Designing an antibody Fv against the thioredoxin domain of CDSP32

This site asks a binder to cover exposed hydrophobic side chains while accommodating the acids and lysines scattered among them. Burying the former is usually favorable, but burying a charge without a partner is costly. The target is the thioredoxin domain of the chloroplastic thioredoxin-like protein CDSP32 from Arabidopsis thaliana. All structures and binding outcomes here are computed, with nothing measured in the lab.

Target sequence: HEEEGIEPDQLMGDVLYYGDNHSAVVQLHGRPDVEKLIDENRTGGKLIVLDVGLKHCGPCVKVYPTVLKLSRSMSETVVFARMNGDENDSCMEFLKDMNVIEVPTFLFIRDGEIRGRYVGSGKGELIGEILRYSGV

Starting Fv: VH: EVQLVESGGGLIQPGGSLRLSCAASGLTFKYYLMSWVRQAPGKGLEWVSVILMPWMYNYADSVKGRFTISRDNSKNTLYLQMNSLRAEDTAVYYCARYGDNFDSWGQGTLVTVSS VL: DIQMTQSPSSLSASVGDRVTITCQASQDILAFLNWYQQKPGKAPKLLIYDATNLQTGVPSRFSGSGSGTDFTFTISSLQPEDIATYYCQQYYDFRYTFGQGTRLEIK

This is the structural model for those sequences.
Amino acid sequence: HEEEGIEPDQLMGDVLYYGDNHSAVVQLHGRPDVEKLIDENRTGGKLIVLDVGLKHCGPCVKVYPTVLKLSRSMSETVVFARMNGDENDSCMEFLKDMNVIEVPTFLFIRDGEIRGRYVGSGKGELIGEILRYSGV
Amino acid sequence: EVQLVESGGGLIQPGGSLRLSCAASGLTFKYYLMSWVRQAPGKGLEWVSVILMPWMYNYADSVKGRFTISRDNSKNTLYLQMNSLRAEDTAVYYCARYGDNFDSWGQGTLVTVSS
Amino acid sequence: DIQMTQSPSSLSASVGDRVTITCQASQDILAFLNWYQQKPGKAPKLLIYDATNLQTGVPSRFSGSGSGTDFTFTISSLQPEDIATYYCQQYYDFRYTFGQGTRLEIK
Repeated sequence: HEEEGIEPDQLMGDVLYYGDNHSAVVQLHGRPDVEKLIDENRTGGKLIVLDVGLKHCGPCVKVYPTVLKLSRSMSETVVFARMNGDENDSCMEFLKDMNVIEVPTFLFIRDGEIRGRYVGSGKGELIGEILRYSGV
Repeated sequence: EVQLVESGGGLIQPGGSLRLSCAASGLTFKYYLMSWVRQAPGKGLEWVSVILMPWMYNYADSVKGRFTISRDNSKNTLYLQMNSLRAEDTAVYYCARYGDNFDSWGQGTLVTVSS
Repeated sequence: DIQMTQSPSSLSASVGDRVTITCQASQDILAFLNWYQQKPGKAPKLLIYDATNLQTGVPSRFSGSGSGTDFTFTISSLQPEDIATYYCQQYYDFRYTFGQGTRLEIK
């Protein structure tokens, strides 16, 4: 039944805009995936940066190369993930529960808790917020 | 096949209100951006409003504060509540779905605002 | 708002001519641009999506090119049935603005 929430044109659209090479960025497809990622990183002190976007979002697509680069360069201290909020019901419910009303929104999660967020697509601001929530 | 059918247009006096509906079929409605686009007689296309989720929408500056877009995913229906109507709101109003490799447009419904 | 400037506003051409219409965005919109055809009394019809991709069922004489701020729509050999108004539309940011339109007539 998970397949009911992923239509072929949604998958084709994602590859068209974000590509098929995601480096170390974990692809999340619903709330169970988010919970699993949080559980896997509850210890060890890594920050999770969850990039919440949409399939058709220019600013989301424009900032994604920066997310890809950071996912490689910061892999020792940060886990990067992404979710398209319009992919399926689970993703849409997640956005509702997190009060995401604008995209992209970056959620900062550490030690099993959401510590804050950044709404926007500014490279410098994103990096600054990542360093802030990393405790450096 | 995707079909979109608008209704609710008509003749109204300035300052009046009107509610447009767009019935959708042939798609999983809740996953798609829906938009209202209008065209004044003899003029070009003008985007009016867009909605993805009930809490995620936007408006053209010319209608912000007067028009409200909404959707009822259980009824596969898109709405546009138009308040404080002005003569410049006279247009054919189209609903449109935006998807990756295709889009769908309704036939349009005429709204005429005149004394 | 992202402004979409379309040129020319109208043009006349003969059957068989190459027709070129341009669209300029006021900021970088990557390739988030569509081209539409609209015949009188009808809803618009999508011809080109994502700046360069031909929609299913659209004749191959239609094409699009460009990215960033400058986009071009071309009809390689104009046909009588191509009489219409053509619009570009950006969908980069949750505000889907259109160009002013180009009315195409056959001489």

Numbering runs sequentially along each chain rather than following an antibody scheme. Binder residues are marked heavy or light, and the others belong to the target.

In the starting model, heavy Leu52, Met53, Trp55 and Met56 of CDR-H2 cover a largely hydrophobic patch that includes target Leu54, Met92, Leu95 and Ile101. Light Leu30, Phe32 and Tyr92 surround target Cys57 through Lys62. Salt bridges join heavy Lys30 to target Asp89 and light Asp28 to target Lys62. This design is the first running best.

1. Heavy Y31L, heavy D100S and light D50N, within the binding region, are predicted to favor binding. Heavy Tyr31 lay against target Gly5, Asn88 and Met92 and hydrogen-bonded to Asp89, whereas leucine rests on Gln10 and Asn88. Heavy position 100 stays in loose contact, and light Asn50 trades a hydrogen bond with target Tyr17 for contact with Leu16. Light Phe94 gains target Leu54 and Val103, while light Asp28 loses its salt bridge. The added hydrophobic contact may help, as may shedding acids near an acidic target, but no edit is isolated. All three carry forward.

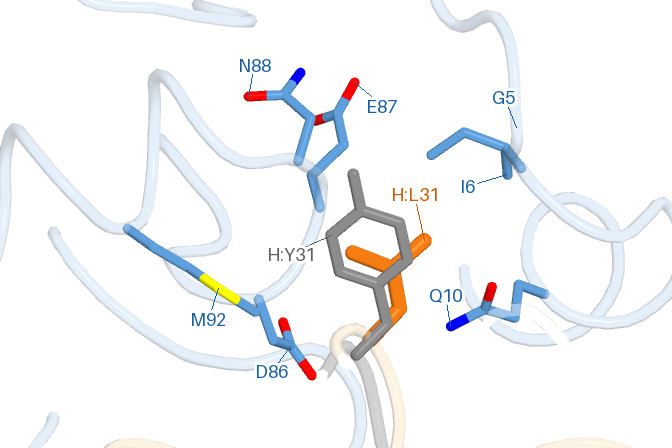
Heavy Y31L near target Gln10, Asn88 and Met92, with the old side chain gray, the new one orange and target residues blue. In every panel, a dashed line is a polar contact in that particular model; a bond that most other predictions lack is treated as absent in the text.

2. Here's my read on heavy S100G with light Y91N: a probable loss in predicted affinity. Light Tyr91 leaned on target Tyr17 and hydrogen-bonded to it, but the shorter asparagine only grazes it. Heavy Gly100 loses serine's faint contacts with target Asp9, Gly13 and Leu16. Small gains elsewhere come with the loss of heavy Met53's contact with target Leu95. The lost tyrosine pairing is a plausible cause, and neither edit stays.

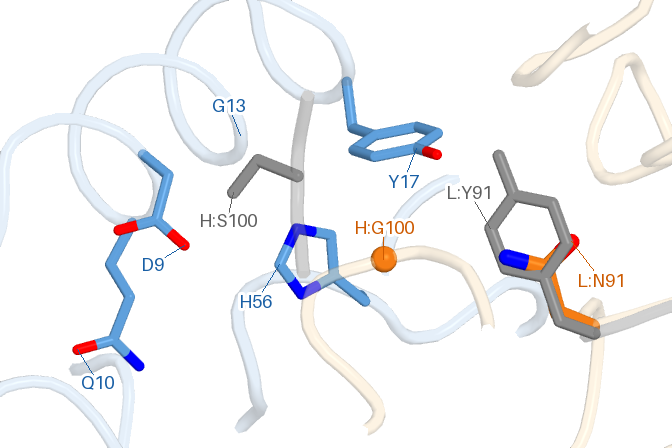
Heavy S100G and light Y91N with target Asp9, Tyr17 and His56.

3. The way I see it, heavy G99L with light Y91W is a large predicted loss for binding. The model cannot place this variant reliably, so there are no new contacts to read. Heavy Gly99 sat just within reach of target His56, and light Tyr91 bonded to Tyr17. Both replacements add bulk and tryptophan lacks the hydroxyl, so crowding or a missing bond could be responsible. Both are dropped.

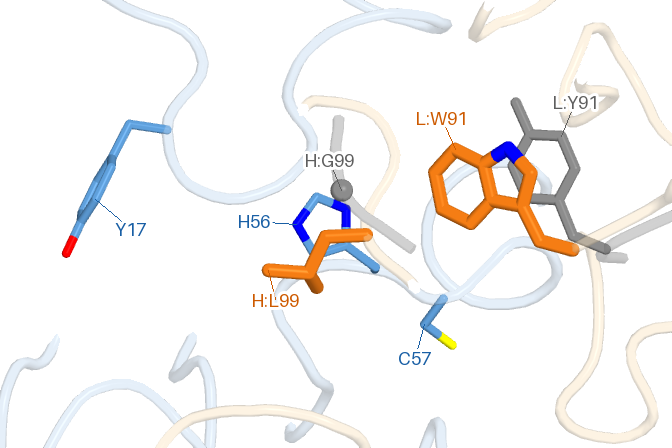
Light Y91W and heavy G99L with target Tyr17, His56 and Cys57.

4. Heavy N101D with light N50D is evaluated next, and the result is a looser predicted binder than the running best. Heavy Asn101 touched target Asp9 and Met12, and light Asn50 touched Leu16. Neither aspartate holds a steady contact, and light Tyr91 loses its bond to target Tyr17. Added negative charge near target Asp9 may be unwelcome. The asparagines remain.

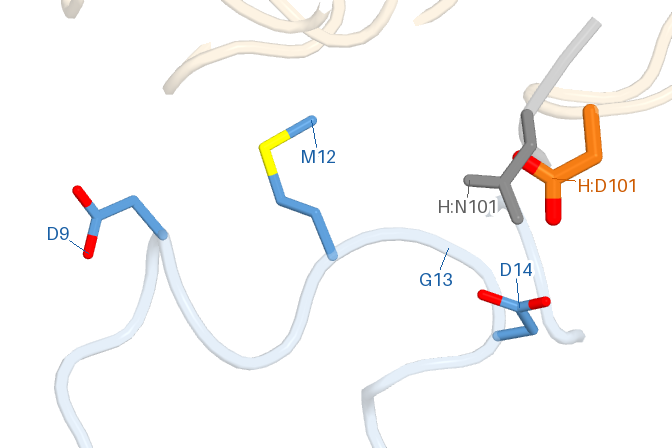
Heavy N101D with target Asp9, Met12 and Asp14.

5. For heavy Y98N with heavy S100R, the predicted binding outlook is neutral. Heavy position 98 has no steady contact before or after. Heavy Arg100 turns a glancing approach to target Asp9 into a salt bridge, but heavy Tyr32, heavy Phe102 and light Asn50 lose contacts with target Glu7, Asp9 and Leu16, respectively. These changes may cancel, and the running best stands.

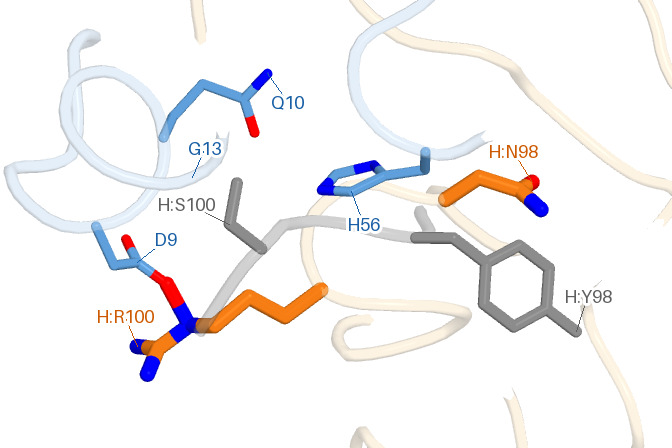
Heavy S100R and Y98N with target Asp9, Gln10 and His56.

6. Heavy L52P with heavy S100D is predicted to favor binding. Heavy Pro52 keeps leucine's contact with target Leu54 and gives up Asp86, which heavy Met53 picks up while losing Leu95. Heavy Asp100, the starting residue restored, only brushes target His56. The pose shifts, leaving light Tyr91 bonded to target Asp14. Proline restricts the backbone and might steady CDR-H2, but the contacts do not explain the gain. Both edits enter the running best.

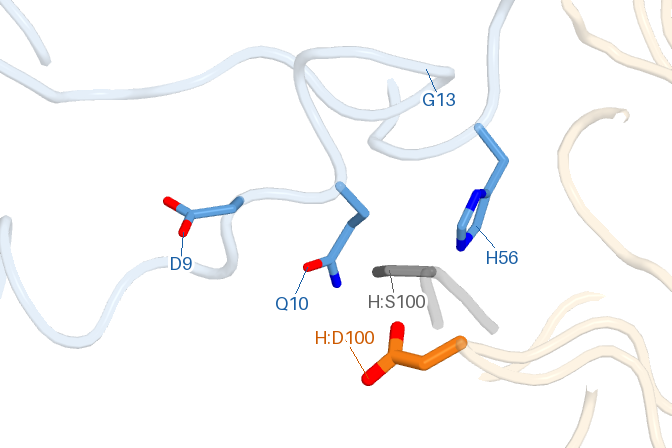
Heavy S100D with target Asp9, Gly13 and His56.

7. My read on heavy M56R, heavy Y98V and light Y92R is a steep drop in predicted affinity. No trustworthy pose emerges. Heavy Met56 had rested on target Val100 and Ile101, heavy Tyr98 had skimmed His56, and light Tyr92 had covered Gly58 and Pro59. Putting arginines against these nonpolar surfaces probably carries a cost, since their charges must shed water. None of the edits is kept.

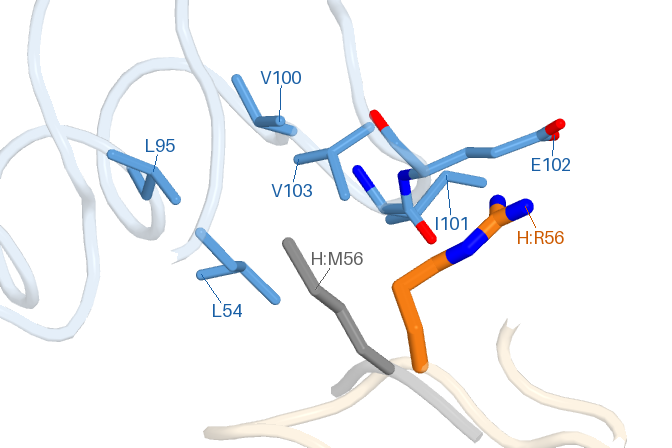
Heavy M56R near target Leu54, Val100 and Ile101, with the variant laid onto the earlier design's pose.

8. As I see it, heavy M53S, heavy W55M and light Y91H amount to a major predicted loss for binding. Heavy Trp55 had spanned target Met92, Leu95, Lys96 and Ile101 and hydrogen-bonded to the Val100 backbone, with heavy Met53 also on Met92. The Fv now docks differently, putting heavy Ser53 near target Arg31 and Glu35, heavy Met55 against Glu35, Ile38 and Asp39, and light His91 on Asn99. Stripping hydrophobic bulk from CDR-H2 plausibly removes an anchor. The variant is set aside.

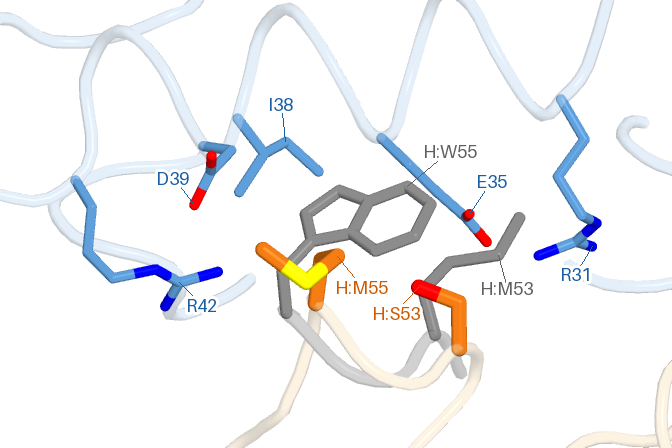
Heavy W55M and M53S with target Arg31, Glu35, Ile38 and Asp39, with the old binder laid onto the new pose.

9. Light L30P with light F32L yields a far looser predicted binder than the running best. Light Leu30 had lain against target Val61 and Lys62, while the light Phe32 ring reached Asp14, His56, Cys57, Gly58 and Val61. The variant has no dependable pose. Leucine offers less flat surface than phenylalanine, and proline may bend CDR-L1, so either could be at fault. Both are discarded.

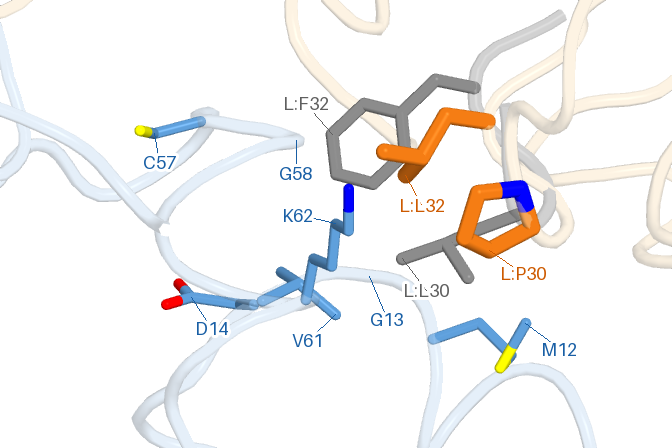
Light F32L and L30P with target Cys57, Gly58, Val61 and Lys62.

10. For heavy G99K, heavy F102V and light Y92T, the predicted outlook is strongly negative. Light Thr92 keeps the backbone hydrogen bond to target Gly58 but loses the ring's cover of Gly58 and Pro59. Heavy position 99 still just reaches target His56, and heavy position 102 still lacks a steady contact. A new salt bridge from heavy Asp100 to target Lys55 does not rescue the variant. The missing ring may matter, or CDR-H3 may need its glycine. Nothing carries forward.

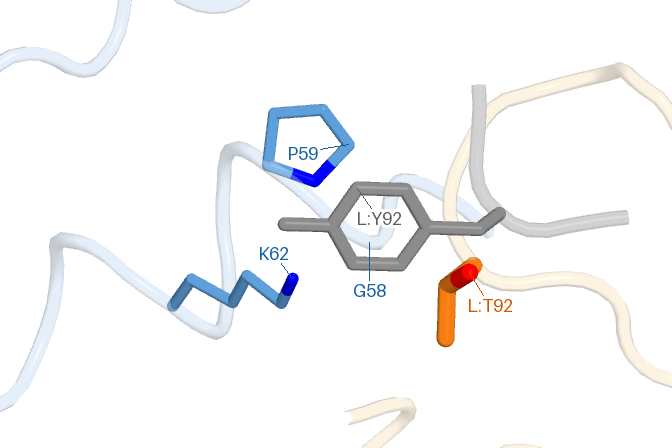
Light Y92T with target Gly58, Pro59 and Lys62.

11. Heavy L31I with heavy D100E has a neutral predicted influence on binding. Heavy Leu31 rested on target Asn88, whereas isoleucine lightly touches Asp86 and Met92. Heavy Glu100 extends past target His56 toward Asp14 and Tyr17, all loosely. Both swaps preserve the chemistry of lightly engaged positions, which may be why little changes. The running best is unchanged.

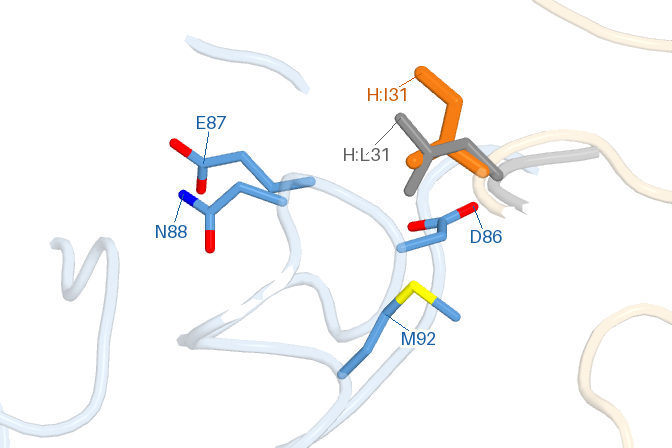
Heavy L31I with target Asp86, Asn88 and Met92.

12. I read heavy D100T with light F32Y as a large loss in predicted affinity. The Fv adopts a different pose, in which light Tyr32 leaves the surface around target Gly58 for Ile101 and Arg117 and bonds to the Asn99 backbone. Heavy Thr100 loses the faint contact with target His56. Since heavy position 100 has accepted varied residues, I suspect that the added hydroxyl fits poorly in the original site, though this is not isolated. Neither edit stays.

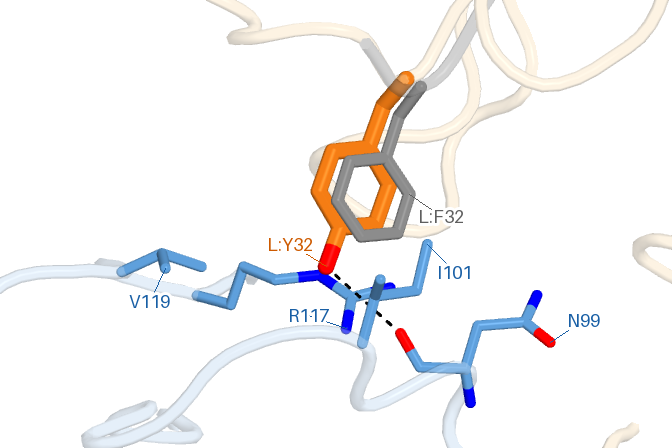
Light F32Y with target Asn99, Ile101 and Arg117, with the old binder laid onto the new pose.

13. To my eye, heavy M53Y, heavy Y98S and light Y91F are a severe predicted loss for binding. The model finds no convincing placement. Flexible heavy Met53 had fitted against target Gly85, Asp86 and Met92, where a rigid ring may be awkward. Light Phe91 cannot make tyrosine's hydrogen bond to target Asp14, and heavy Tyr98 had only a marginal contact with His56. The causes cannot be separated, and all three are dropped.

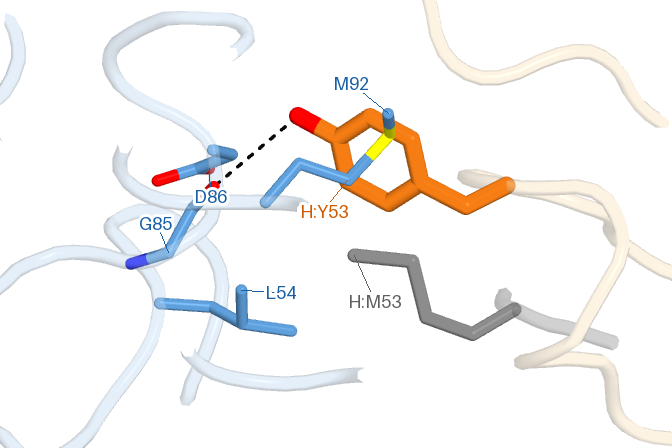
Heavy M53Y with target Gly85, Asp86 and Met92.

14. With light L30V, F32Q and N50Y, the Fv is predicted to bind much more loosely than the running best. Light Val30 keeps target Lys62 but loses Val61. Light Gln32 merely skims the residues that phenylalanine pressed against, and light position 50 touches target Gly13 before and after. Thinner hydrophobic cover around target Val61 is the likely problem. The edits are not retained.

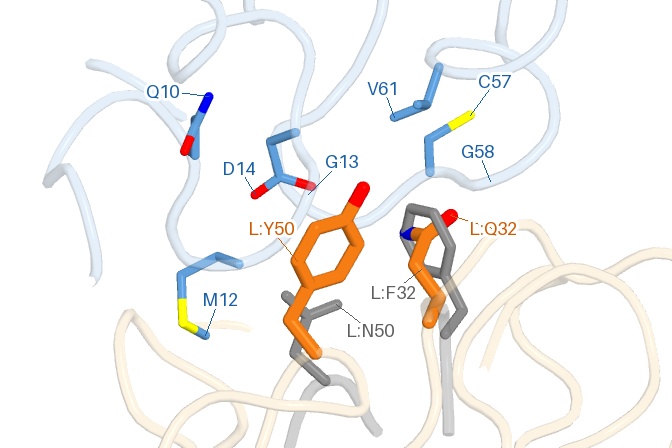
Light F32Q and N50Y with target Gly13, Gly58 and Val61.

15. For light Y91H with light F94R, the predicted binding outlook is negative. Light His91 loses the bond to target Asp14 and only grazes Tyr17. Light Phe94 had covered target Leu54, Cys57 and Val103, but arginine retains only Leu54. The pose shifts, and the heavy chain trades target Asn88 and Met92 contacts for others. Losing both the hydrogen bond and the nonpolar cover could explain the decline. Both edits are dropped.

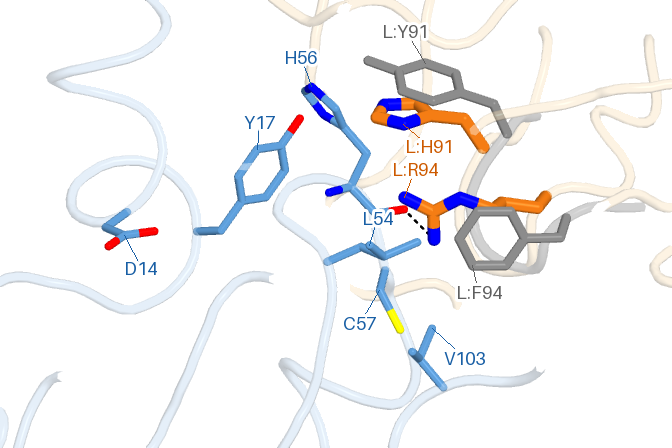
Light F94R and Y91H with target Asp14, Tyr17, Leu54 and Val103.

16. Heavy M53L with heavy F102G is predicted to favor binding. Heavy Leu53 keeps methionine's contact with target Met92 and releases Gly85 and Asp86. Heavy position 102 has no steady contact in either form. The pose shifts, and heavy Asp100 gains a hydrogen bond to target His56. Leucine preserves the hydrophobic character, and glycine may let CDR-H3 settle differently, but either could account for the gain. Both are kept.

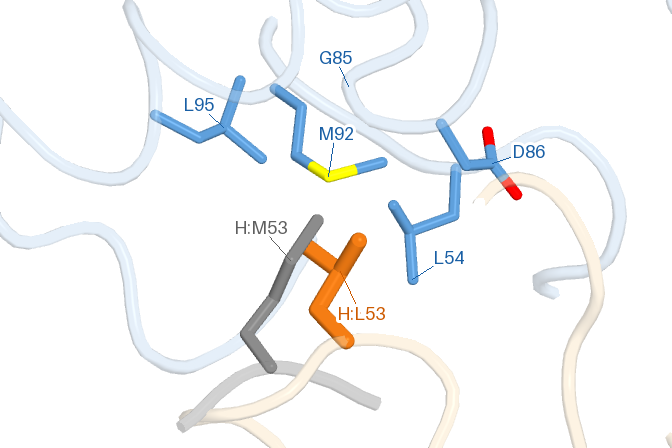
Heavy M53L with target Asp86, Met92 and Leu95.

Variant 16 is the overall best, with a confidently modelled interface and far better predicted binding than the start. It carries heavy Y31L, L52P, M53L and F102G, plus light D50N.

Final Fv: VH: EVQLVESGGGLIQPGGSLRLSCAASGLTFKLYLMSWVRQAPGKGLEWVSVIPLPWMYNYADSVKGRFTISRDNSKNTLYLQMNSLRAEDTAVYYCARYGDNGDSWGQGTLVTVSS VL: DIQMTQSPSSLSASVGDRVTITCQASQDILAFLNWYQQKPGKAPKLLIYNATNLQTGVPSRFSGSGSGTDFTFTISSLQPEDIATYYCQQYYDFRYTFGQGTRLEIK

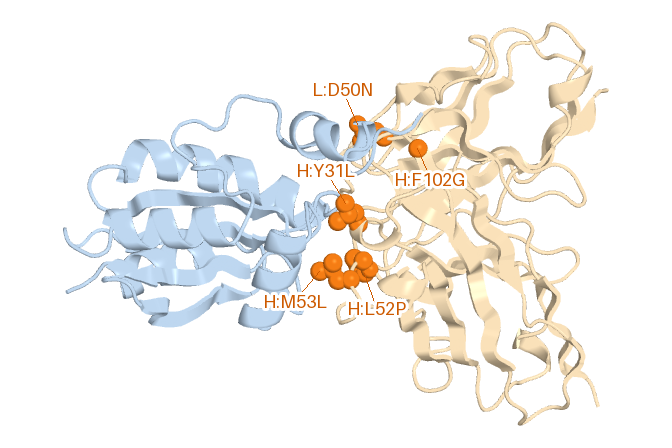
The whole final complex, with the target pale blue, the binder pale orange and side chains that differ from the start as orange spheres.

The predictions favor nonpolar cover on two neighboring surfaces, although the grouped edits make each positional preference an inference. On the patch around target Leu54, Met92 and Ile101, they favor proline at heavy 52, leucine at heavy 53, methionine at heavy 56 and a broad tryptophan at heavy 55 that also bonds to the Val100 backbone. Around target Cys57 through Val61, they favor leucine at light 30, phenylalanine at light 32 and 94, and tyrosine at light 92.

Polar partners complete the modelled interface. Light Tyr91 bonds to target Tyr17, heavy Tyr32 to Glu7 and heavy Asp100 to His56, though heavy position 100 appears tolerant. Heavy Lys30, heavy Arg97 and light Asp28 pair with target Asp89, Asp9 and Lys62, respectively, but none was tested by an edit.

The predictions argue against arginine on the nonpolar patches, added acids at heavy 101 and light 50 together, and bulk at heavy Gly99. They also discourage replacing heavy Trp55 or light Phe32, Tyr91 and Tyr92, since every variant that does so fares worse, even when the replacement is another aromatic.